Target, a NUDIX domain-containing protein from Bacteroidota: MKYIDCVGLIVVENRELMLAFSKNKNAWYLPGGKVDAGETPLQAMQREIREELNMDLPADSLHWYYHITAPAFGENNVEMRQNCFLHQLRQTPQPSAEIGAVRFFSLETYRKEQHQVRGVLLAFEKLQQDGLVD

Starting binder, a nanobody: QVQLQESGGGLVQAGGSLRLSCAASGSDDFTIKDGWYRQAPGKQRELLASIAFNGSTYYADSVKDRFTISRDNAKNTVYLQINSLKPEDTAVYYCNSLRVSAEYEKPDYWGQGTQVTVSS

Structure prediction before any mutation:
Amino acid sequence: MKYIDCVGLIVVENRELMLAFSKNKNAWYLPGGKVDAGETPLQAMQREIREELNMDLPADSLHWYYHITAPAFGENNVEMRQNCFLHQLRQTPQPSAEIGAVRFFSLETYRKEQHQVRGVLLAFEKLQQDGLVD
Amino acid sequence: QVQLQESGGGLVQAGGSLRLSCAASGSDDFTIKDGWYRQAPGKQRELLASIAFNGSTYYADSVKDRFTISRDNAKNTVYLQINSLKPEDTAVYYCNSLRVSAEYEKPDYWGQGTQVTVSS
């Protein structure tokens, strides 16, 4: 069993969760990625969002929210350990690199997608418990 | 530790209004959501309204036309305007705050409650 340390961005608007489409995985994920050697989770969150969505997020606009442990989508014997950060958008995300699109989902609309990533389902569960989505 | 202090309750005639306040002190923790609940004698505590960090609000169907939640971030205070009061609104009203620290979840914080009594 291998472990990867990751970060994920939680943006909620109109009781829906923002997800990013990975062209490589053909699935919708929380925007984010792996934590590089020598980075804090916050630094990784800022770097990943700049790379994927062309946004420079100030540290004071990112608030730790939850930690998710889940099997990594599409990989055998890999467990993802993900620190998730709340953010409120102040600019329009501009998808780039492997990200093909950004879209807001309810859990209902997410379940209609071809693939459901376990970590995203766990994020929806936590957000429902906190009354932030339906 | 966060301390929540409700105020603004009291005795009011049916059809009247009150403005409840919940002032928070004691912590820099980030607020995910603040809410108002009530509990009448012999009944379960019920959620009335909440306001999330992003400004999103929720109202229970029983109160959505009469109650309004708002927040003043500068004063770290959440308000509940309660209008067109009925005797069945008589209860203790509690505020609740869901918060996180930089690295972990915090338990829910609750105020001690403020009594609202509506006379017929």
């Amino acid at each position: 069993m291998k472990y990867i340390d990751c970060v994920g961005l939680i943006v909620v608007e109109n009781r829906e969760l923002m997800l990013a489409f990975s062209k490589n995985k053909n699935a919708w994920y929380l925007p984010g990625g792996k934590v590089d050697a020598g980075e804090t989770p916050l630094q990784a969150m800022q770097r990943e969002i700049r790379e994927e969505l062309n946004m420079d997020l100030p540290a004071d606009s990112l608030h730790w929210y939850y930690h998710i442990t889940a099997p990594a989508f599409g990989e055998n014997n890999v467990e993802m350990r993900q620190n998730c950060f709340l953010h409120q958008l102040r600019q329009t995300p501009q998808p780039s690199a492997e990200i093909g699109a950004v879209r807001f989902f309810s859990l209902e609309t997410y379940r209609k997608e071809q693939h459901q990533v376990r970590g995203v389902l766990l994020a929806f569960e936590k957000l429902q418990q906190d009354g932030l989505v339906d | 530790q966060v301390q929540l202090q409700e105020s603004g309750g009291g005795l009011v005639q049916a059809g009247g209004s009150l403005r409840l306040s919940c002032a928070a002190s004691g912590s820099d923790d980030f607020t995910i959501k603040d809410g108002w609940y009530r509990q009448a004698p012999g009944k379960q505590r019920e959620l009335l309204a909440s306001i999330a960090f992003n400004g999103s609000t929720y109202y229970a169907d029983s109160v959505k036309d009469r109650f309004t939640i708002s927040r003043d971030n500068a004063k770290n205070t959440v308000y509940l305007q309660i209008n067109s009061l009925k005797p069945e609104d008589t209860a203790v009203y509690y505020c609740n705050s869901l918060r996180v620290s930089a690295e972990y979840e915090k338990p829910d914080y609750w105020g001690q409650g403020t009594q609202v009594t509506v006379s017929s």

NUDIX proteins are best known as hydrolases of nucleotide-like molecules. Everything below, structures and effects alike, comes from computation, and no binding has been measured. Numbering simply runs along each chain as shown.

The site on the target is mixed. Strand residues I10, V11, V12, H63, W64, Y65 and L86 give it a largely hydrophobic and aromatic floor. Loop residues R15, H87, Q88, G131, L132 and D134 and helix residues K126, Q129 and D130 add polar groups and charge.

In the starting model, the binder's CDR1 places F30 on H63 and L86, I32 on Y65 and L132, and K33 in an H-bond to the backbone of D130. In CDR2, F53 covers L86 and L132, while N54 H-bonds to the backbone of V12 and touches Q88. In CDR3, L98 lies on D130, V100 on W64, and E105 on W64 and Y66, with a salt bridge to K126.

Each step changes the best design so far, called the parent.

## Step 1: F53A

What happens when the CDR2 phenylalanine at binder position 53 is cut back to alanine?

Prediction: a large loss in affinity, so the parent stays as it was. F53 covers the target's L86 and L132. With A53 the model finds no binding pose it can trust, so there are no new contacts to read. The likely reason is size: a methyl group cannot replace an aromatic ring over two leucines.

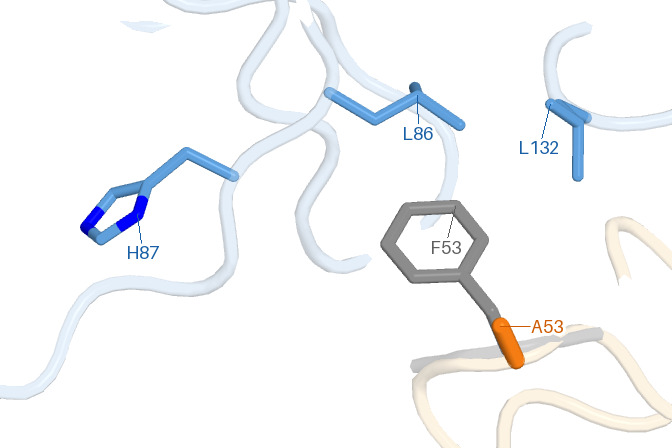
F53A beside the target's L86, H87 and L132, laid onto the earlier pose, with the old side chain gray, the new one orange and the target blue. Only one of the repeated predictions is pictured each time, with dashes for its possible hydrogen bonds; the text goes by what most predictions agree on, which may be fewer bonds.

## Step 2: L98F and E105L

Two CDR3 edits come together: L98F enlarges a hydrophobic residue, and E105L removes a negative charge. How does the pair fare?

Prediction: the double edit is expected to be a much weaker binder, and the parent is kept. L98 sits against the target's D130, and E105 pairs with K126 while touching W64 and Y66. The variant has no reliable modelled pose. Losing the charge opposite K126 may contribute, but the two edits cannot be separated.

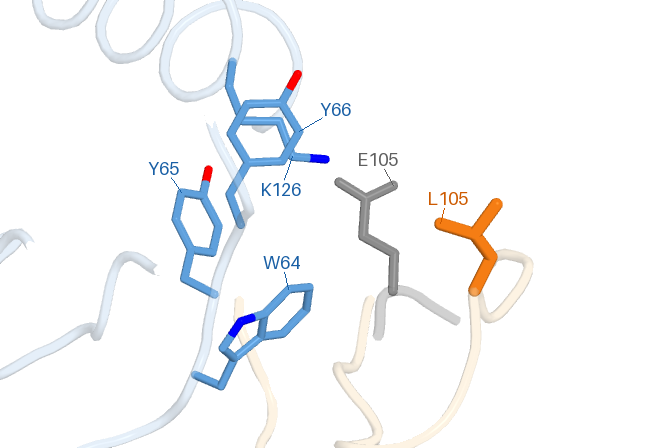
E105L near the target's W64, Y65, Y66 and K126.

## Step 3: F53Y, N54T, Y58K and K106Q

Three CDR2 edits, F53Y, N54T and Y58K, join K106Q in CDR3. Does the set help or hurt?

Prediction: a gain, and all four edits carry forward into a new parent. Y53 keeps L86 and L132 and adds Q88. Q106, where lysine had no steady contact, H-bonds to K126 and to the backbone of Y65. Elsewhere, S56 H-bonds to R15 and Y104 reaches W64.

There are costs. T54 only grazes V12 and Q88, K58 lies against R15 despite the like charge, and E105 loses its salt bridge and its packing. New polar contacts plausibly outweigh these, though no single edit can claim the gain.

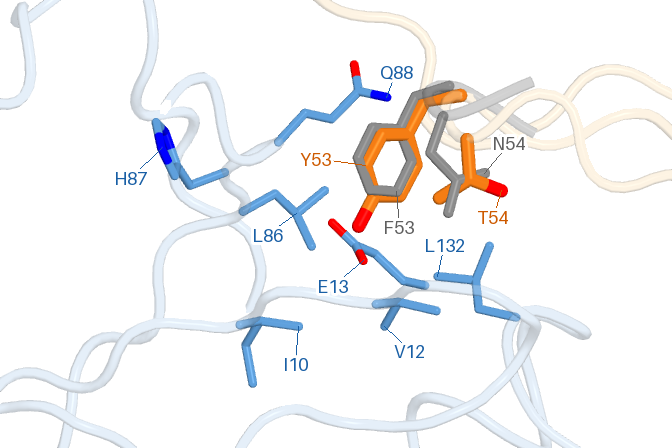
F53Y and N54T near the target's I10, V12, E13, L86, H87, Q88 and L132.

## Step 4: A52L, Y53L, Y104M and E105Y

Now A52L and Y53L change CDR2, while Y104M and E105Y change CDR3. What does this more hydrophobic set do?

Prediction: it comes out far behind, and the parent stands. L52 gains packing on the target's L132, but L53 keeps only Q88 of the three residues Y53 covered. M104 still rests on W64, and Y105 touches it as lightly as E105 did. F30 loses L86, while S56 and K58 both lose R15. Leucine lacks tyrosine's ring and hydroxyl, which may matter at 53, but the edits arrive together.

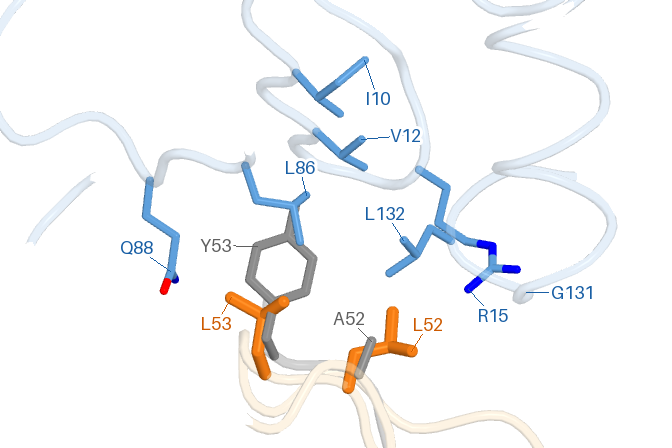
Y53L and A52L near the target's I10, V12, R15, L86, Q88, G131 and L132.

## Step 5: T54Q and L98Q

Glutamine replaces threonine at 54 in CDR2 and leucine at 98 in CDR3. Can two longer or more polar side chains do the same work?

Prediction: the pair is strongly deleterious, so neither edit is kept. Q54 still makes only glancing contact, with L132 added to V12 and Q88. Q98 swaps packing on the target's D130 for an H-bond to it, and K58 loses its contact with R15. These modest shifts do not clearly explain so large a drop.

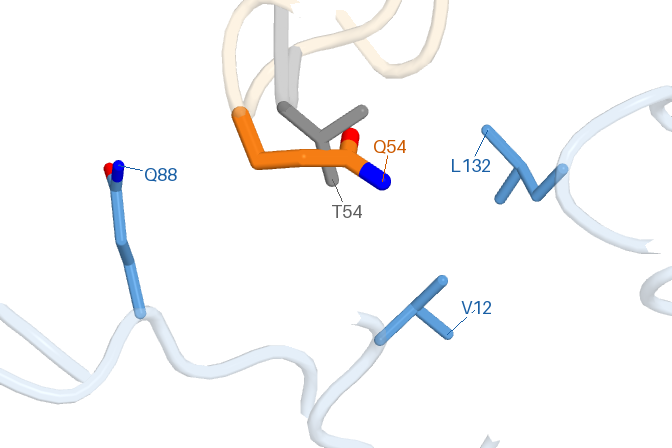
T54Q near the target's V12, Q88 and L132.

## Step 6: T54V and V100L

T54V trades a hydroxyl for a methyl in CDR2, and V100L lengthens a CDR3 side chain. Is either loop improved?

Prediction: affinity is much lower, and the parent remains. The edited positions look sound: V54 packs on the target's Q88 and makes a backbone H-bond to it, and L100 still covers W64. The losses lie nearby, where F30 leaves L86, Y53 leaves Q88 and S56 drops its H-bond to R15. Those may contribute, but the contacts cannot say which edit is responsible.

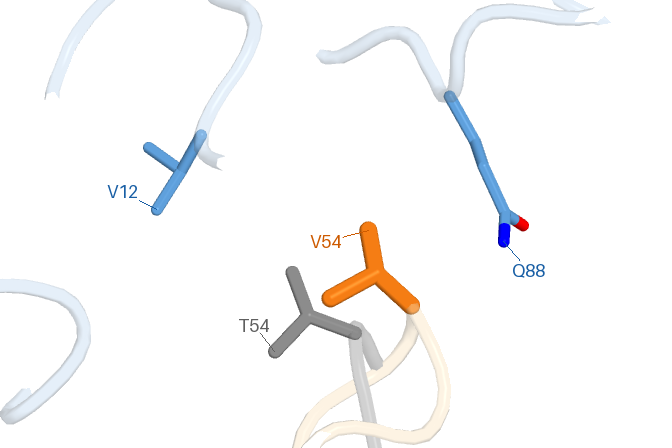
T54V near the target's V12 and Q88.

## Step 7: V100T

At CDR3 position 100, threonine replaces valine, with nearly the same size but an added hydroxyl. Does that matter?

Prediction: the edit is beneficial, and T100 joins the parent. V100 only packs on the target's W64. T100 keeps that packing and adds an H-bond to the backbone of W64, although L98 loses its packing on D130. As the edit stands alone, the gain belongs to it, and the hydroxyl is the likely reason.

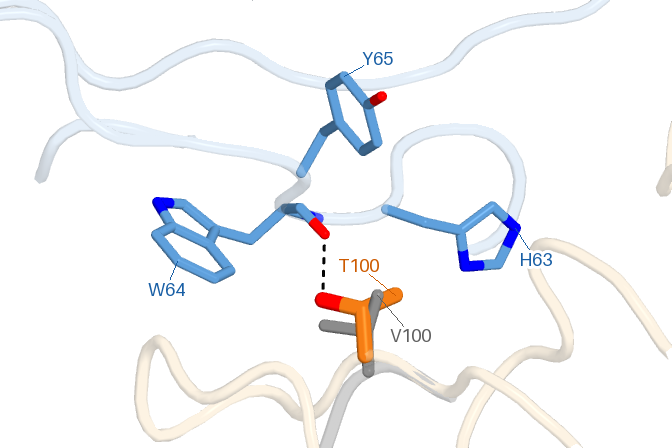
V100T near the target's H63, W64 and Y65.

## Step 8: F30R and Q106L

F30R puts a positive charge in CDR1, while Q106L makes a polar CDR3 position hydrophobic. What is the combined effect?

Prediction: a loss, so the parent is unchanged. R30 stays on the target's H63 but trades L86 for an H-bond to Q88. L106 packs on W64 and Y65, giving up the H-bonds to K126 and to the backbone of Y65, and T100 no longer packs on W64. Leucine's inability to H-bond is a plausible cost, though F30R may share the blame.

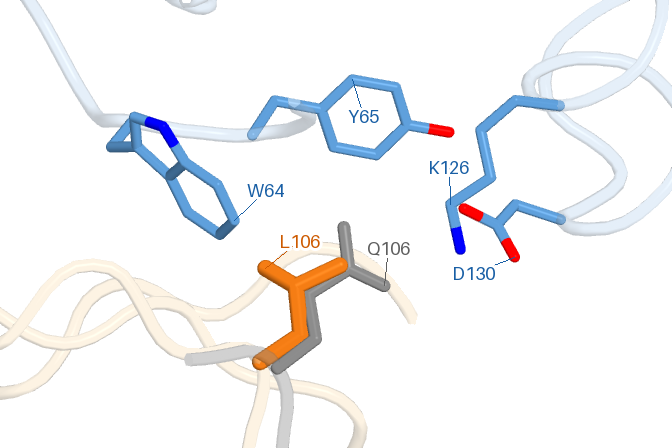
Q106L near the target's W64, Y65, K126 and D130.

## Step 9: E105H

Histidine replaces glutamate at CDR3 position 105. Does the parent still depend on that acid?

Prediction: the edit is neutral, and the parent keeps E105. Both side chains merely graze the target's W64, while Y53 gains a backbone H-bond to Q88. Since E105 no longer pairs with K126 in this parent, its charge probably has little left to do.

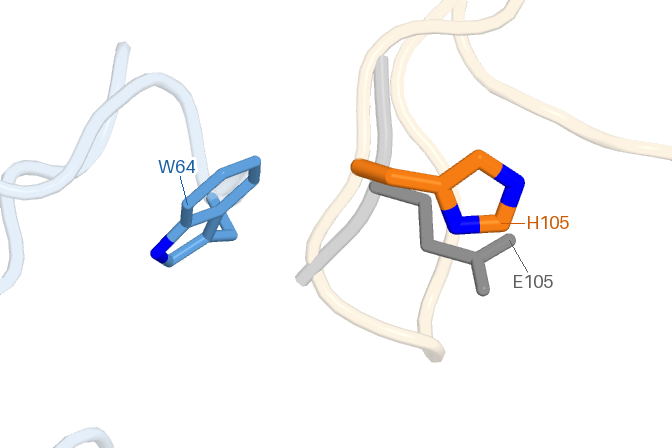
E105H near the target's W64.

## Step 10: Y53I, K58H, S101N and Y104M

Y53I and K58H alter CDR2; S101N and Y104M alter CDR3. How does the group compare with the parent?

Prediction: it is expected to bind far more weakly, and none of it is kept. I53 only brushes the target's Q88 and L132, where Y53 packed on both and on L86. H58 has no steady contact, whereas K58 lay against R15. N101 and M104 keep their predecessors' contacts with W64. The lost aromatic ring at 53 is a reasonable suspect, not a proven one.

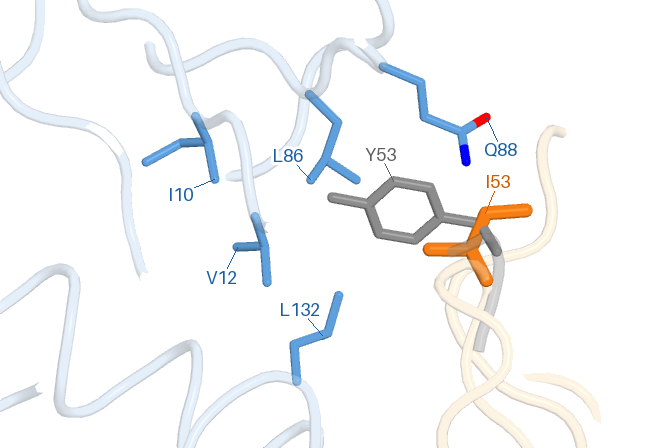
Y53I near the target's I10, V12, L86, Q88 and L132.

## Step 11: K33R and A52I

K33R keeps a positive charge in CDR1, and A52I adds bulk in CDR2. Do they improve the fit?

Prediction: the pair comes out ahead, and both edits carry forward. R33 keeps the H-bond to the backbone of the target's D130 but not the packing. I52 now packs on L132, which A52 only grazed. I32 gains L86 and L132, and Y53 H-bonds to the backbone of H87, while F30 loses L86, Y53 loses Q88 and T54 loses V12. Extra hydrophobic surface near L132 may explain the gain, shared between the two edits.

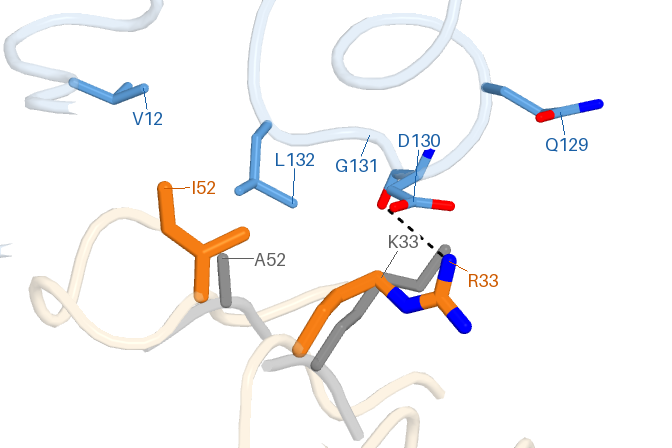
K33R and A52I near the target's V12, Q129, D130, G131 and L132.

## Step 12: F30K, R33Y, T100I and Q106R

F30K and R33Y change CDR1, while T100I and Q106R change CDR3. Can the new parent absorb all four?

Prediction: a large loss, and the parent holds. K30 stays on the target's H63. Y33 packs on G131 but loses the H-bond to D130's backbone, and I100 adds Y65 but loses the H-bond to W64's backbone. R106 gains a salt bridge with D130, yet sits near the like charge of K126. Lost H-bonds and that repulsion may outweigh the new contacts.

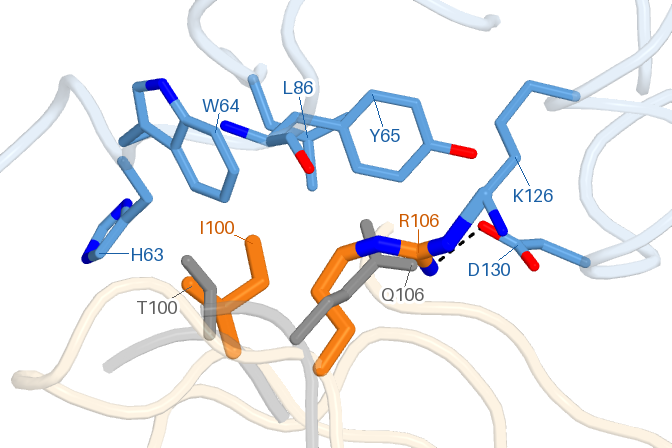
Q106R and T100I near the target's H63, W64, Y65, L86, K126 and D130.

## Step 13: Y104Q

Glutamine replaces tyrosine at CDR3 position 104. Is the aromatic ring needed?

Prediction: affinity is essentially unchanged, and the parent keeps Y104. Both side chains pack on the target's W64, so this contact apparently does not require a ring.

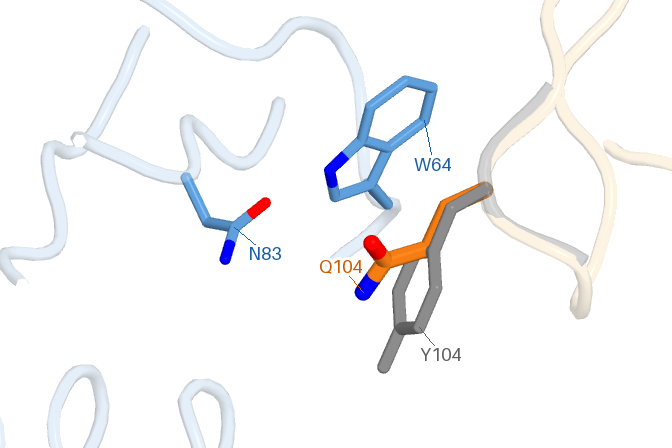
Y104Q near the target's W64 and N83.

## Step 14: K58I and L98T

K58I removes a charge from CDR2, and L98T shortens a CDR3 side chain. What follows?

Prediction: the variant falls far behind, leaving the parent in place. K58 packs on the target's R15 and forms a salt bridge with D134; I58 packs on R15 and G131 but cannot pair with the acid. T98 loses L98's contact with D130. Both losses are plausible causes, and they cannot be told apart.

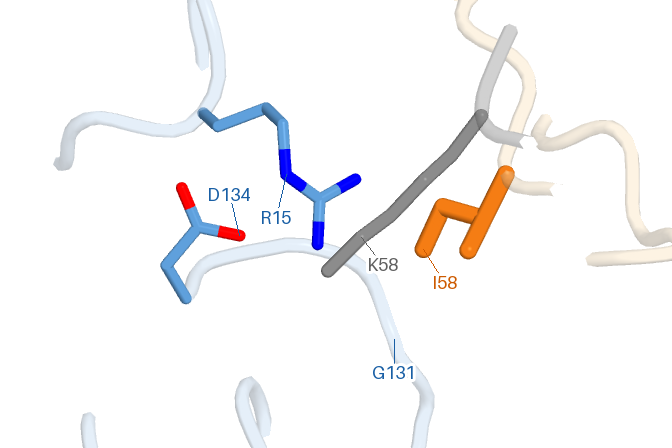
K58I near the target's R15, G131 and D134.

## Step 15: T100W and Q106A

T100W brings a large aromatic into CDR3, while Q106A trims a polar side chain. Does the bulk compensate?

Prediction: the pair is deleterious, so the parent stays. W100 keeps the H-bond to the backbone of the target's W64, but its packing moves to H63. A106 has no steady contact, losing both of Q106's H-bonds, and Y104 leaves W64. Alanine's lack of polar groups probably hurts, though T100W may too.

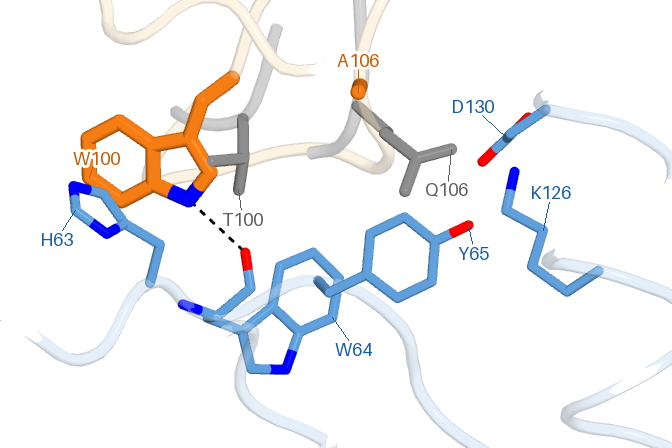
T100W and Q106A near the target's H63, W64, Y65, K126 and D130.

## Step 16: F30Y, I32Y, K58F and Y104A

F30Y and I32Y alter CDR1, K58F alters CDR2, and Y104A alters CDR3. Does the interface tolerate the set?

Prediction: a severe loss, and the parent is retained. I32 packs on the target's Y65, L86 and L132, and K58 pairs with D134. The variant yields no dependable pose, so its new contacts are unknown. Losing K58's charge may contribute, but four edits at once leave the cause open.

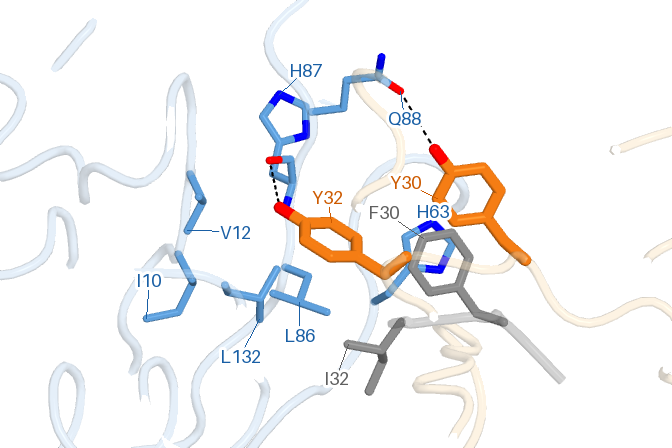
I32Y and F30Y near the target's I10, V12, H63, L86, H87, Q88 and L132.

## Step 17: S50N, Y53N, S56N and Y104S

Asparagine enters CDR2 at 50, 53 and 56, and Y104S shortens a CDR3 side chain. Do more polar groups help?

Prediction: the set is a weaker binder than the parent, which is kept. N50 and N56 gain H-bonds to the target's R15, and N50 adds one to the backbone of G131. But N53 only skims L86 and Q88, losing Y53's packing and its H-bond to H87's backbone, and S104 leaves W64. Lost aromatic packing at 53 plausibly outweighs the new H-bonds.

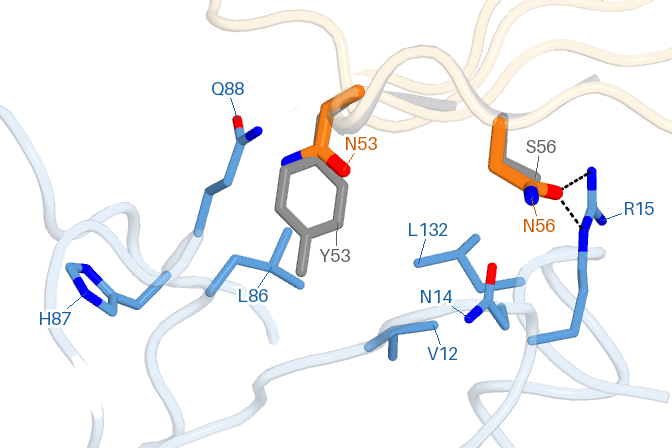
Y53N and S56N near the target's V12, N14, R15, L86, H87, Q88 and L132.

## The best design

The parent from step 11 remains the best, and its predicted affinity is far higher than the start's. It carries K33R, A52I, F53Y, N54T, Y58K, V100T and K106Q: QVQLQESGGGLVQAGGSLRLSCAASGSDDFTIRDGWYRQAPGKQRELLASIIYTGSTKYADSVKDRFTISRDNAKNTVYLQINSLKPEDTAVYYCNSLRTSAEYEQPDYWGQGTQVTVSS

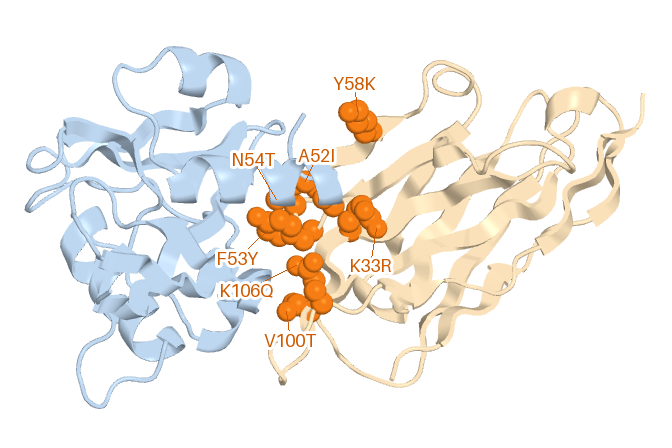
The whole final complex, with the target pale blue, the binder pale orange and the side chains that differ from the start as orange spheres.

## What this target wants from a binder

The predictions favor an aromatic residue at 53, best as tyrosine, over L86, H87 and L132. Alanine alone fails there, and leucine, isoleucine and asparagine all sit in losing sets. Around it, I32 and I52 supply hydrophobic cover near L132.

At 100, threonine is the clearest lesson: it packs on W64 and H-bonds to its backbone. Q106 suits the polar spot beside Y65 and K126, since leucine, arginine and alanine all appear in losing sets. Likewise, K58 faces D134, and R33 reaches the backbone of D130. Leucine at 98 also looks worth keeping, as every set that replaces it loses heavily.

Positions 104 and 105 seem more forgiving, given the neutral Y104Q and E105H. What to avoid is losing the ring at 53, or trading H-bonding side chains at 100 and 106 for purely hydrophobic ones. Apart from F53A, V100T, E105H and Y104Q, the edits were tested in groups, so the other preferences remain tentative.